# Antibody Fv designs against an AsnC/Lrp ligand-binding domain protein

The target is a marine metagenome protein containing a transcription regulator AsnC/Lrp ligand-binding domain.

Target sequence: MIGSGTITKFTIEEGGGQPEALVLVSADSSIDTSKVSLKLTKLNGIKKIYEITGQYDICVIIQAPTINEINVCIDDLRKISGVTDTNTVIILKTIS

Starting Fv, numbered sequentially along each chain: VH: EVKLHQSGAELVNPGASVKISCKAPGYTFTNNVIEWVKQRPGHGLEWIGEISPKFGLINYNEKFKDKATFTADTSSNTAYMQLSSLTSDDSAVYYCAKGQFRYWGQGTTVTVSS VL: DIELTQSPSSMYASLGERVTITCKASQDASDEFNWFQQKPGKSPKTLIYHTDNLLDGVPSRFSGSGSGQDYSLIISSLEFEDMGIYYCLQDSITSLTFGGGTKLELK

Predicted structure:
């Protein structure tokens, strides 16, 4: 285990230490989910997109330098016309 | 500064296929959607479709889904559009664009001989 | 698909005149509207995105407005360099659709 500098390095060097959010997205059932997913890829800050089953249709991982930039991305996401509902979770810590 | 470079003009026979390339800077290529647009004289601009190389997603305009095929080669930072079963209606200038149309290629003229 | 009706298809206008180009969508486009200018022999150039946001480097005489189904591009005082063809685009999740274009010529 390397000291605090190493922990900082792992977090910062991977673009890490940057805030992340998980957003669960419901899409209009009359629209192909993959088209909504592609629209989401056009937003700044999108790190990963998962098409999922259950209550929601899409799970998006957002990563940006500040919480404000995450909020801008979420606001833009909600404006996408095929998006009917969202549930946002700020990721506090990643354990691997 | 992002610049898109498209392959050169094509003169092709009816019924043939043509493949147009669009080269973009490396990391920006993998982070953005590439759009494809057709322009015939007197017909304005038509959206053909788009590809997200990073996420492996493709969206075709239904009008073009049996005409156009998108691929991408991330190792060469190049997107491709293949047009098949060419007719005179396919004679046009074809553009690629990225960054939500902020950056455009110079256009590729395709001429289908009569 | 959302159909766009762009008006007028062509027009003549004088220097200094206020010019308005309209685009009507067949259904609510959710403010996902862009405007482009194309000069002869050139690739199109984006002027406005998200209905009313000017791209950097676009003159302030250009503005956009609209909501729902009705969108407009406005040039407050026409200049010689504004000659060309203007296109609207809706960027919805069903598909992207261009308007038919407006050819703007100076008197």
């Amino acid at each position: 285990m390397i000291g605090s500098g190493t922990i900082t390095k792992f977090t910062i060097e991977e673009g890490g230490g940057q805030p992340e959010a998980l957003v669960l997205v419901s899409a209009d059932s009359s629209i192909d989910t993959s088209k909504v997913s592609l629209k989401l890829t056009k937003l700044n800050g999108i790190k990963k997109i998962y098409e999922i089953t259950g209550q929601y249709d899409i799970c998006v991982i957002i990563q940006a330098p500040t919480i404000n930039e995450i909020n801008v991305c979420i606001d833009d996401l909600r404006k996408i016309s095929g998006v009917t509902d969202t549930n946002t979770v700020i990721i506090l810590k990643t354990i691997s | 500064e992002v610049k898109l470079h498209q392959s050169g003009a094509e003169l092709v026979n009816p019924g043939a296929s043509v493949k147009i390339s669009c080269k973009a800077p490396g990391y920006t290529f993998t982070n953005n959607v590439i759009e494809w647009v057709k322009q015939r004289p007197g017909h304005g601009l038509e959206w053909i479709g788009e590809i997200s190389p990073k996420f492996g997603l493709i969206n075709y305009n239904e009008k073009f889904k049996d005409k156009a095929t998108f691929t991408a080669d991330t190792s060469s930072n190049t997107a491709y559009m293949q047009l098949s079963s060419l007719t005179s209606d396919d004679s046009a200038v074809y553009y690629c664009a990225k960054g939500q149309f902020r950056y455009w290629g110079q256009g590729t003229t395709v001429t289908v001989s009569s | 698909d959302i159909e766009l009706t762009q008006s007028p298809s062509s027009m003549y206008a004088s220097l200094g005149e206020r010019v308005t180009i309209t685009c009507k969508a067949s259904q609510d486009a959710s403010d996902e509207f862009n405007w482009f200018q194309q000069k002869p022999g050139k690739s199109p150039k984006t002027l406005i995105y998200h209905t009313d946001n000017l791209l950097d480097g676009v003159p302030s005489r250009f503005s956009g407005s609209g909501s729902g189904q009705d969108y407009s591009l406005i040039i407050s005082s026409l200049e010689f360099e504004d000659m060309g063809i203007y296109y609207c685009l809706q960027d919805s999740i069903t598909s992207l659709t261009f308007g038919g274009g407006t050819k703007l010529e100076l008197k």

No binder here was made or assayed; all structures and binding effects are computed.

## CDR-H2 and the contacts around target Lys42

Modelling heavy-chain Ile58→Leu suggests essentially unchanged binding. Isoleucine only grazes target Leu38, and leucine makes no lasting contact. Elsewhere, heavy-chain Phe29 gains packing while light-chain Ile93 loses some. The starting design remains the running best.

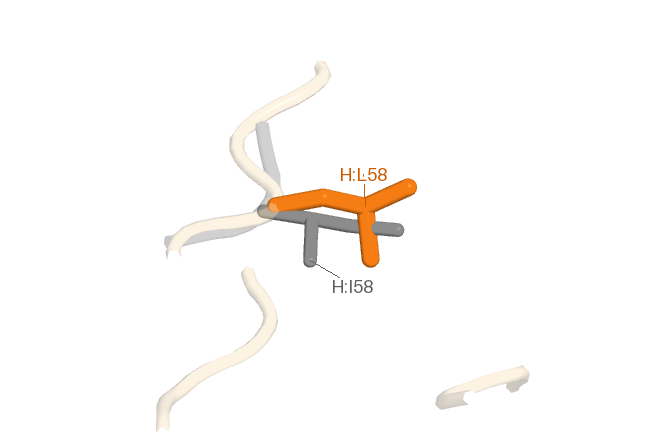
Heavy-chain Ile58→Leu, with the old side chain gray and the new one orange; target residues, blue in close-ups, are too distant to appear. Here and below, any dashes link polar atoms that lie close in one sampled model; only those that persist from model to model count as bonds in the text.

The variant combining heavy-chain Val33→Ser with light-chain Asp91→Trp and Ser92→Phe is predicted to bind more weakly, and cannot be placed reliably. Val33 originally packs against target Leu38 and Lys42, while Asp91 forms salt bridges with target Lys39 and Lys42. Removing that carboxylate is plausibly costly, although the mutations are not separated.

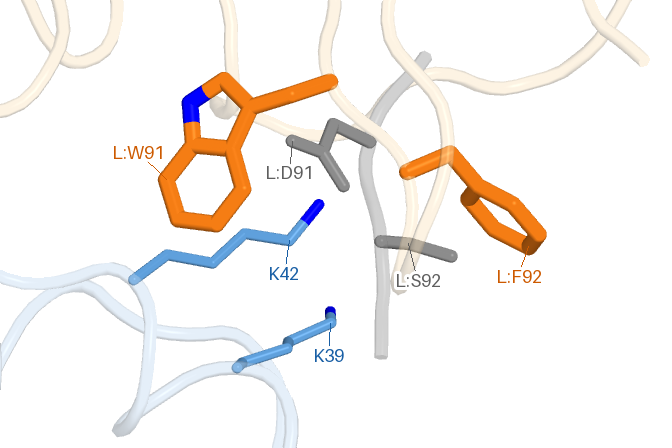
Light-chain Asp91→Trp and Ser92→Phe with target Lys39 and Lys42.

For heavy-chain Glu50→Asp, predicted binding is flat. The shorter acid keeps the salt bridge to target Lys42 but no longer packs against target Leu38. The pose shifts, and light-chain Asp91 loses its own bridge to that lysine. Either acid appears tolerable at position 50.

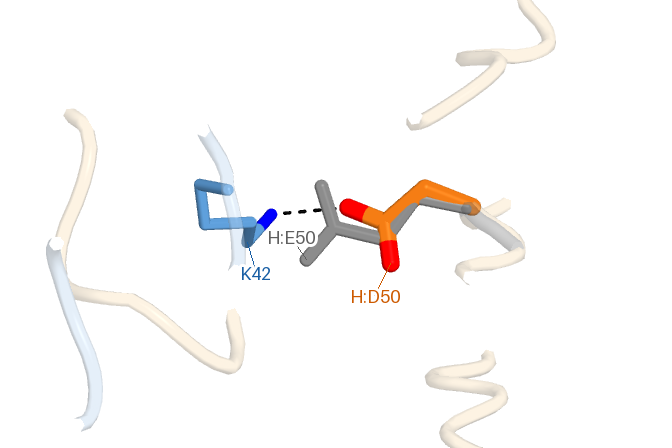
Heavy-chain Glu50→Asp with target Lys42.

Light-chain Leu96→Lys appears unfavorable to predicted binding and yields no reliable pose. Leucine lies at the edge of contact with target Lys42, so the added positive charge may repel it or compete for its acidic partners.

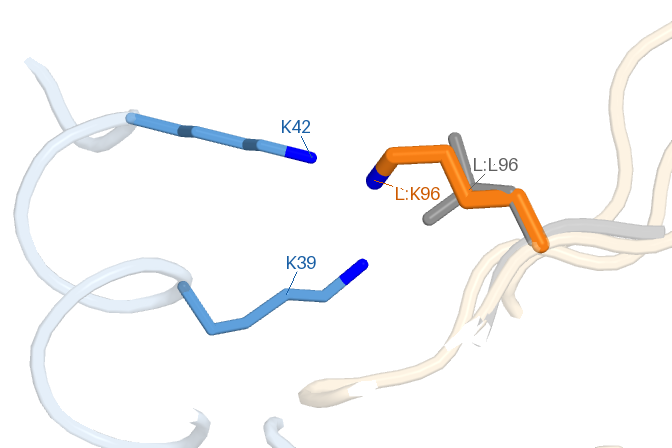
Light-chain Leu96→Lys, overlaid on the earlier pose, with target Lys39 and Lys42.

Modelling heavy-chain Ser52→Trp suggests much poorer binding, with the binder's placement uncertain. Serine sits just within reach of target Leu38 and Thr41, and there is probably too little room against this helix for an indole ring.

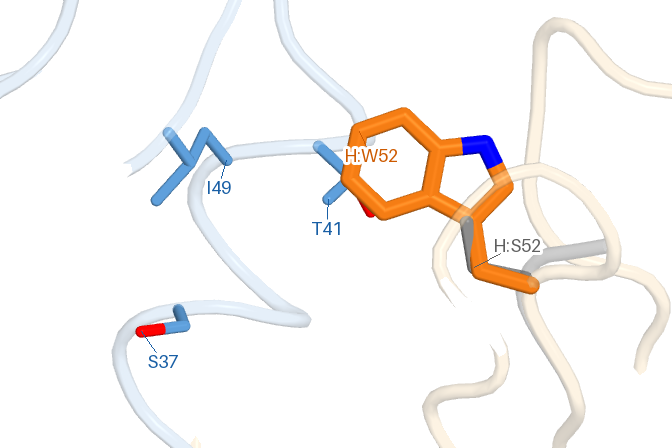
Heavy-chain Ser52→Trp, overlaid on the earlier pose, with target Ser37, Thr41 and Ile49.

## CDR-L3 beside target Lys39

The light-chain Ile93→Asn variant is predicted to bind about as well as the running best. Isoleucine packs against target Ile31, Val36, Lys39, Ser81 and Gly82, whereas asparagine makes only glancing contacts. A new hydrogen bond from the light-chain Ser92 backbone to target Ser81 and packing of heavy-chain Phe55 against target Lys48 may compensate.

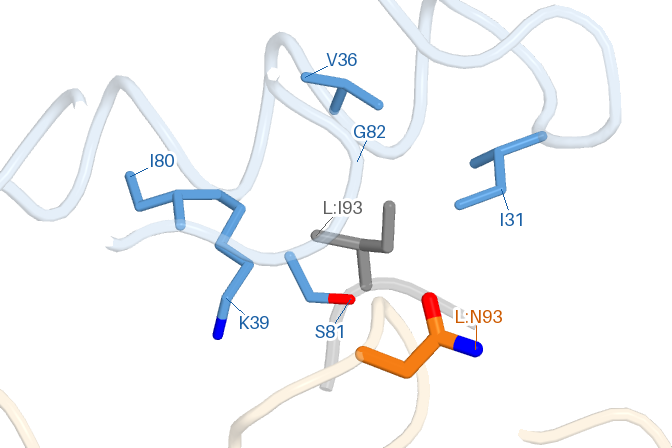
Light-chain Ile93→Asn with target Ile31, Val36, Lys39 and Ile80 to Gly82.

For light-chain Ile93→Asp, predicted binding is up, and this design becomes the running best. The isoleucine packing gives way to a hydrogen bond between the Asp93 backbone and target Lys39, and light-chain Thr94 gains packing against target Lys35. An acid may suit these lysine-rich surroundings, but it forms no salt bridge, so the benefit could lie in how the loop sits.

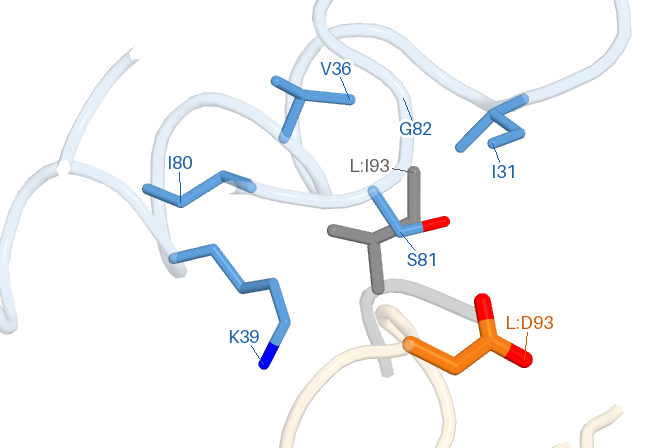
Light-chain Ile93→Asp with target Ile31, Val36, Lys39 and Ile80 to Gly82.

## The heavy-chain loops and neighboring CDR-L3

Together, heavy-chain Phe55→Met, Asn59→Tyr and Gln100→Glu appear strongly unfavorable to predicted binding, and no dependable pose emerges. In the running best, Phe55 lies against target Thr41, Ile46, Lys47 and Lys48, Asn59 meets target Lys35, and Gln100 hydrogen-bonds to the target Lys42 backbone. Methionine lacks the flat ring and glutamate the amide donor, but neither can be singled out.

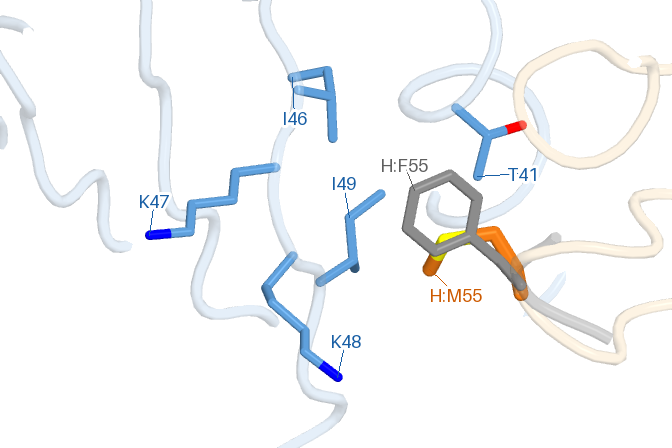
Heavy-chain Phe55→Met with target Thr41 and Ile46 to Ile49.

Modelling heavy-chain Leu57→Arg and Ile58→Val with light-chain Leu96→Trp suggests much poorer binding, again without a trustworthy pose. Leu57 normally packs against target Ser37 and Leu38, while the other two residues are peripheral. Arginine brings positive charge to a lysine-rich helix, and tryptophan adds bulk near target Lys39 and Lys42; either could interfere.

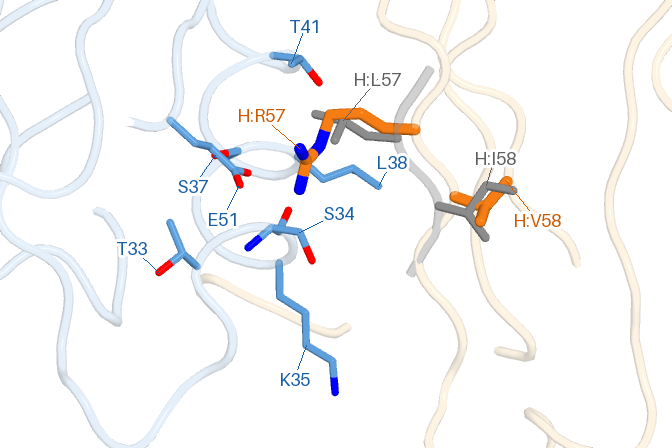
Heavy-chain Leu57→Arg and Ile58→Val, overlaid on the earlier pose, with target residues including Ser37 and Leu38.

The heavy-chain Lys54→Arg variant is predicted to differ little from the running best. Lysine only brushes target Ile46, whereas arginine hydrogen-bonds to the target Lys47 backbone. A backbone hydrogen bond also forms between light-chain Ser92 and target Ser81. These additions bring no clear benefit, and the mutation is not kept.

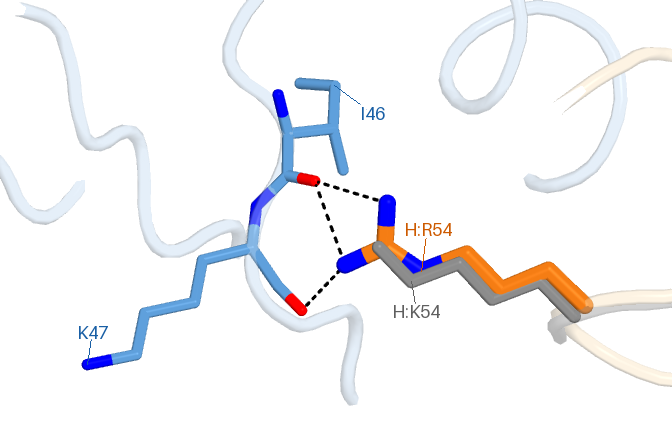
Heavy-chain Lys54→Arg with target Ile46 and Lys47.

For heavy-chain Ser52→Ala with light-chain Asp91→Arg and Ser92→Thr, predicted binding is sharply down. Alanine forfeits the hydrogen bond that Ser52 makes to target Thr41 in the running best, and Thr92 holds no contact. Arg91 replaces the salt bridges to target Lys39 and Lys42 with a like charge beside the latter. The pose shifts, and heavy-chain Glu35 also loses its bridge to target Lys42. Charge reversal is a likely contributor, though it is not isolated.

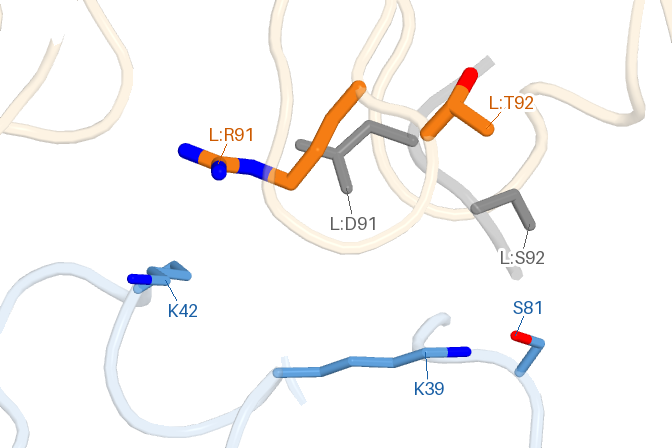
Light-chain Asp91→Arg and Ser92→Thr with target Lys39, Lys42 and Ser81.

Heavy-chain Thr30→Asp appears inconsequential for predicted binding. Neither residue at this CDR-H1 position stays in contact with the target, so the added charge probably has no partner.

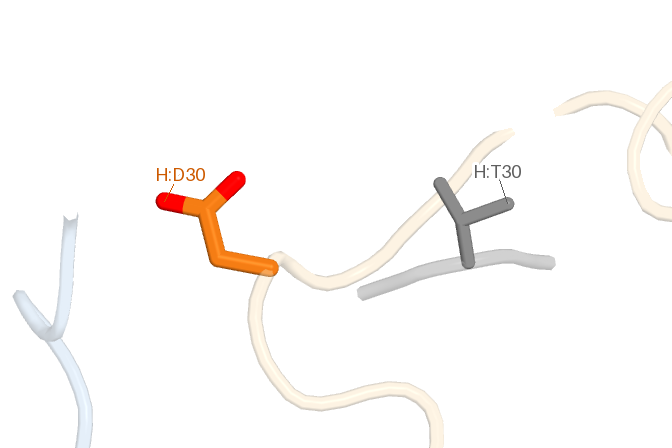
Heavy-chain Thr30→Asp, with no target residue near enough to be drawn.

## CDR-L3 and heavy-chain position 52

Modelling light-chain Asp93→Thr suggests essentially unchanged binding, and Asp93 is retained. Threonine preserves the backbone hydrogen bond to target Lys39. This argues that negative charge is dispensable here and that the backbone contact matters more.

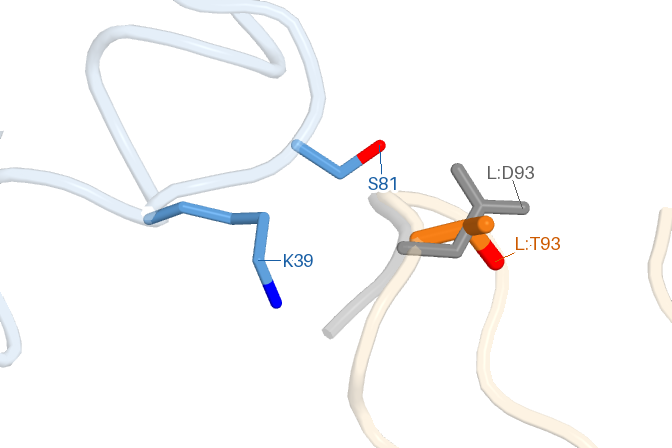
Light-chain Asp93→Thr with target Lys39 and Ser81.

The variant combining heavy-chain Ser52→Lys and Ile58→Thr with light-chain Thr94→Pro is predicted to be a far weaker binder, and its pose is unresolved. A long cation replaces the serine that hydrogen-bonds to target Thr41. Proline replaces a residue packed against target Lys35 and Lys39 and may distort CDR-L3. The individual effects remain unknown.

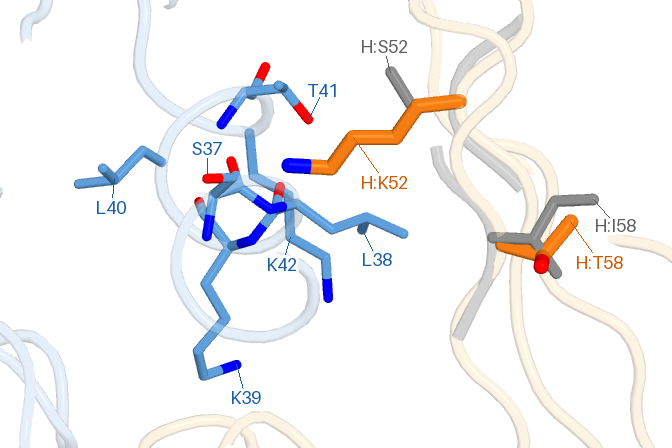
Heavy-chain Ser52→Lys and Ile58→Thr, overlaid on the earlier pose, with target Ser37 to Lys42.

For heavy-chain Ser52→Asp with light-chain Ser92→Tyr and Leu96→Thr, predicted binding is up, and all three mutations enter the running best. Asp52 maintains the hydrogen bond to target Thr41. Where Ser92 made only marginal contact, Tyr92 packs against target Ser81 and hydrogen-bonds through its backbone to target Lys39. Thr96 gives up leucine's slight contacts with target Lys39 and Lys42. Heavy-chain Asn31 now packs against target Lys42 and hydrogen-bonds to its backbone, while heavy-chain Gln100 loses its bond there. The gain cannot be assigned to one mutation from this design.

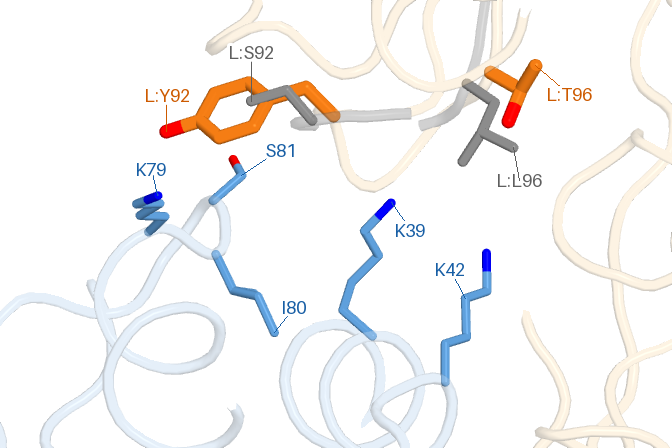
Light-chain Ser92→Tyr and Leu96→Thr with target Lys39, Lys42 and Lys79 to Ser81.

Light-chain Asp93→Leu appears strongly unfavorable to predicted binding. Leucine packs against target Lys35 but loses the backbone hydrogen bond to target Lys39. Heavy-chain Val33 and Asn59 also lose their packing against target Leu38 and Lys35, respectively. The larger hydrophobic side chain may unsettle the fit of both chains.

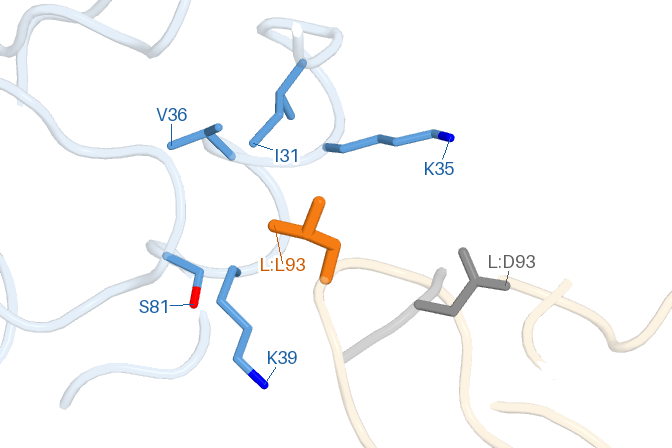
Light-chain Asp93→Leu with target Ile31, Lys35, Val36, Lys39 and Ser81.

Modelling light-chain Tyr92→Gln suggests much poorer binding. Glutamine hydrogen-bonds to the target Lys79 backbone, but the packing against target Ser81 and the backbone bond to target Lys39 disappear. This single mutation supports an important role for tyrosine in the running best, perhaps because its ring steadies the loop against the target.

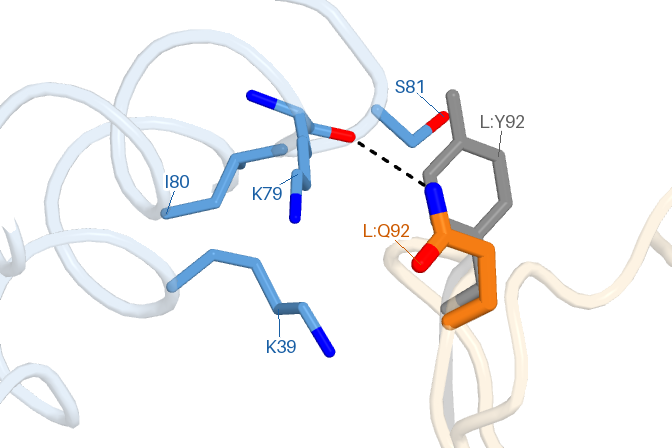
Light-chain Tyr92→Gln with target Lys39, Lys79, Ile80 and Ser81.

## The complete interface

The best design overall carries heavy-chain Ser52→Asp and light-chain Ser92→Tyr, Ile93→Asp and Leu96→Thr. It is predicted to bind far better than the starting Fv, with a confidently modelled interface.

Final sequence: VH: EVKLHQSGAELVNPGASVKISCKAPGYTFTNNVIEWVKQRPGHGLEWIGEIDPKFGLINYNEKFKDKATFTADTSSNTAYMQLSSLTSDDSAVYYCAKGQFRYWGQGTTVTVSS VL: DIELTQSPSSMYASLGERVTITCKASQDASDEFNWFQQKPGKSPKTLIYHTDNLLDGVPSRFSGSGSGQDYSLIISSLEFEDMGIYYCLQDYDTSTTFGGGTKLELK

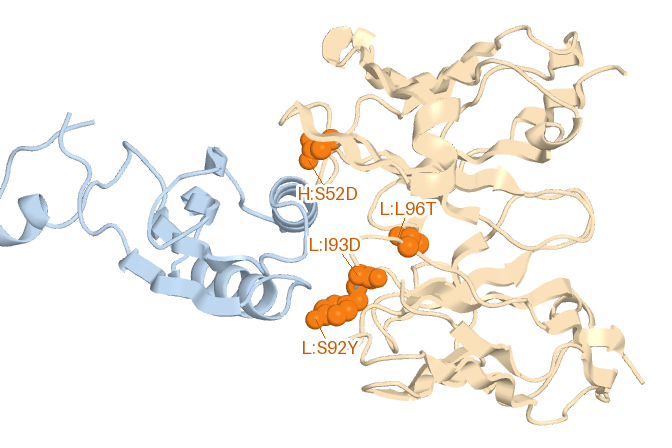
The final complex, with the target pale blue, the binder pale orange and the mutated side chains as orange spheres.

The predictions favor a binder that surrounds the target's helical lysines with acids. Heavy-chain Glu35 and Glu50 pair with target Lys42, and light-chain Asp91 bridges both that residue and target Lys39. The CDR-L3 backbone engages target Lys39 further, with tyrosine preferred at light-chain position 92 and aspartate or threonine at 93. Asparagine at 93, though also small and polar, gives no comparable gain.

The modelled interface also relies on hydrophobic packing, by heavy-chain Val33 and Leu57 against target Leu38 and by heavy-chain Phe55 against target Thr41, Ile46, Lys47 and Ile49, although these binder residues are never varied alone. Heavy-chain position 52 suits a small side chain that can hydrogen-bond to target Thr41.

The predictions disfavor tryptophan at heavy-chain position 52, glutamine at light-chain 92, leucine at light-chain 93, and added positive charge near target Lys39 and Lys42, as at light-chain 96 and probably 91.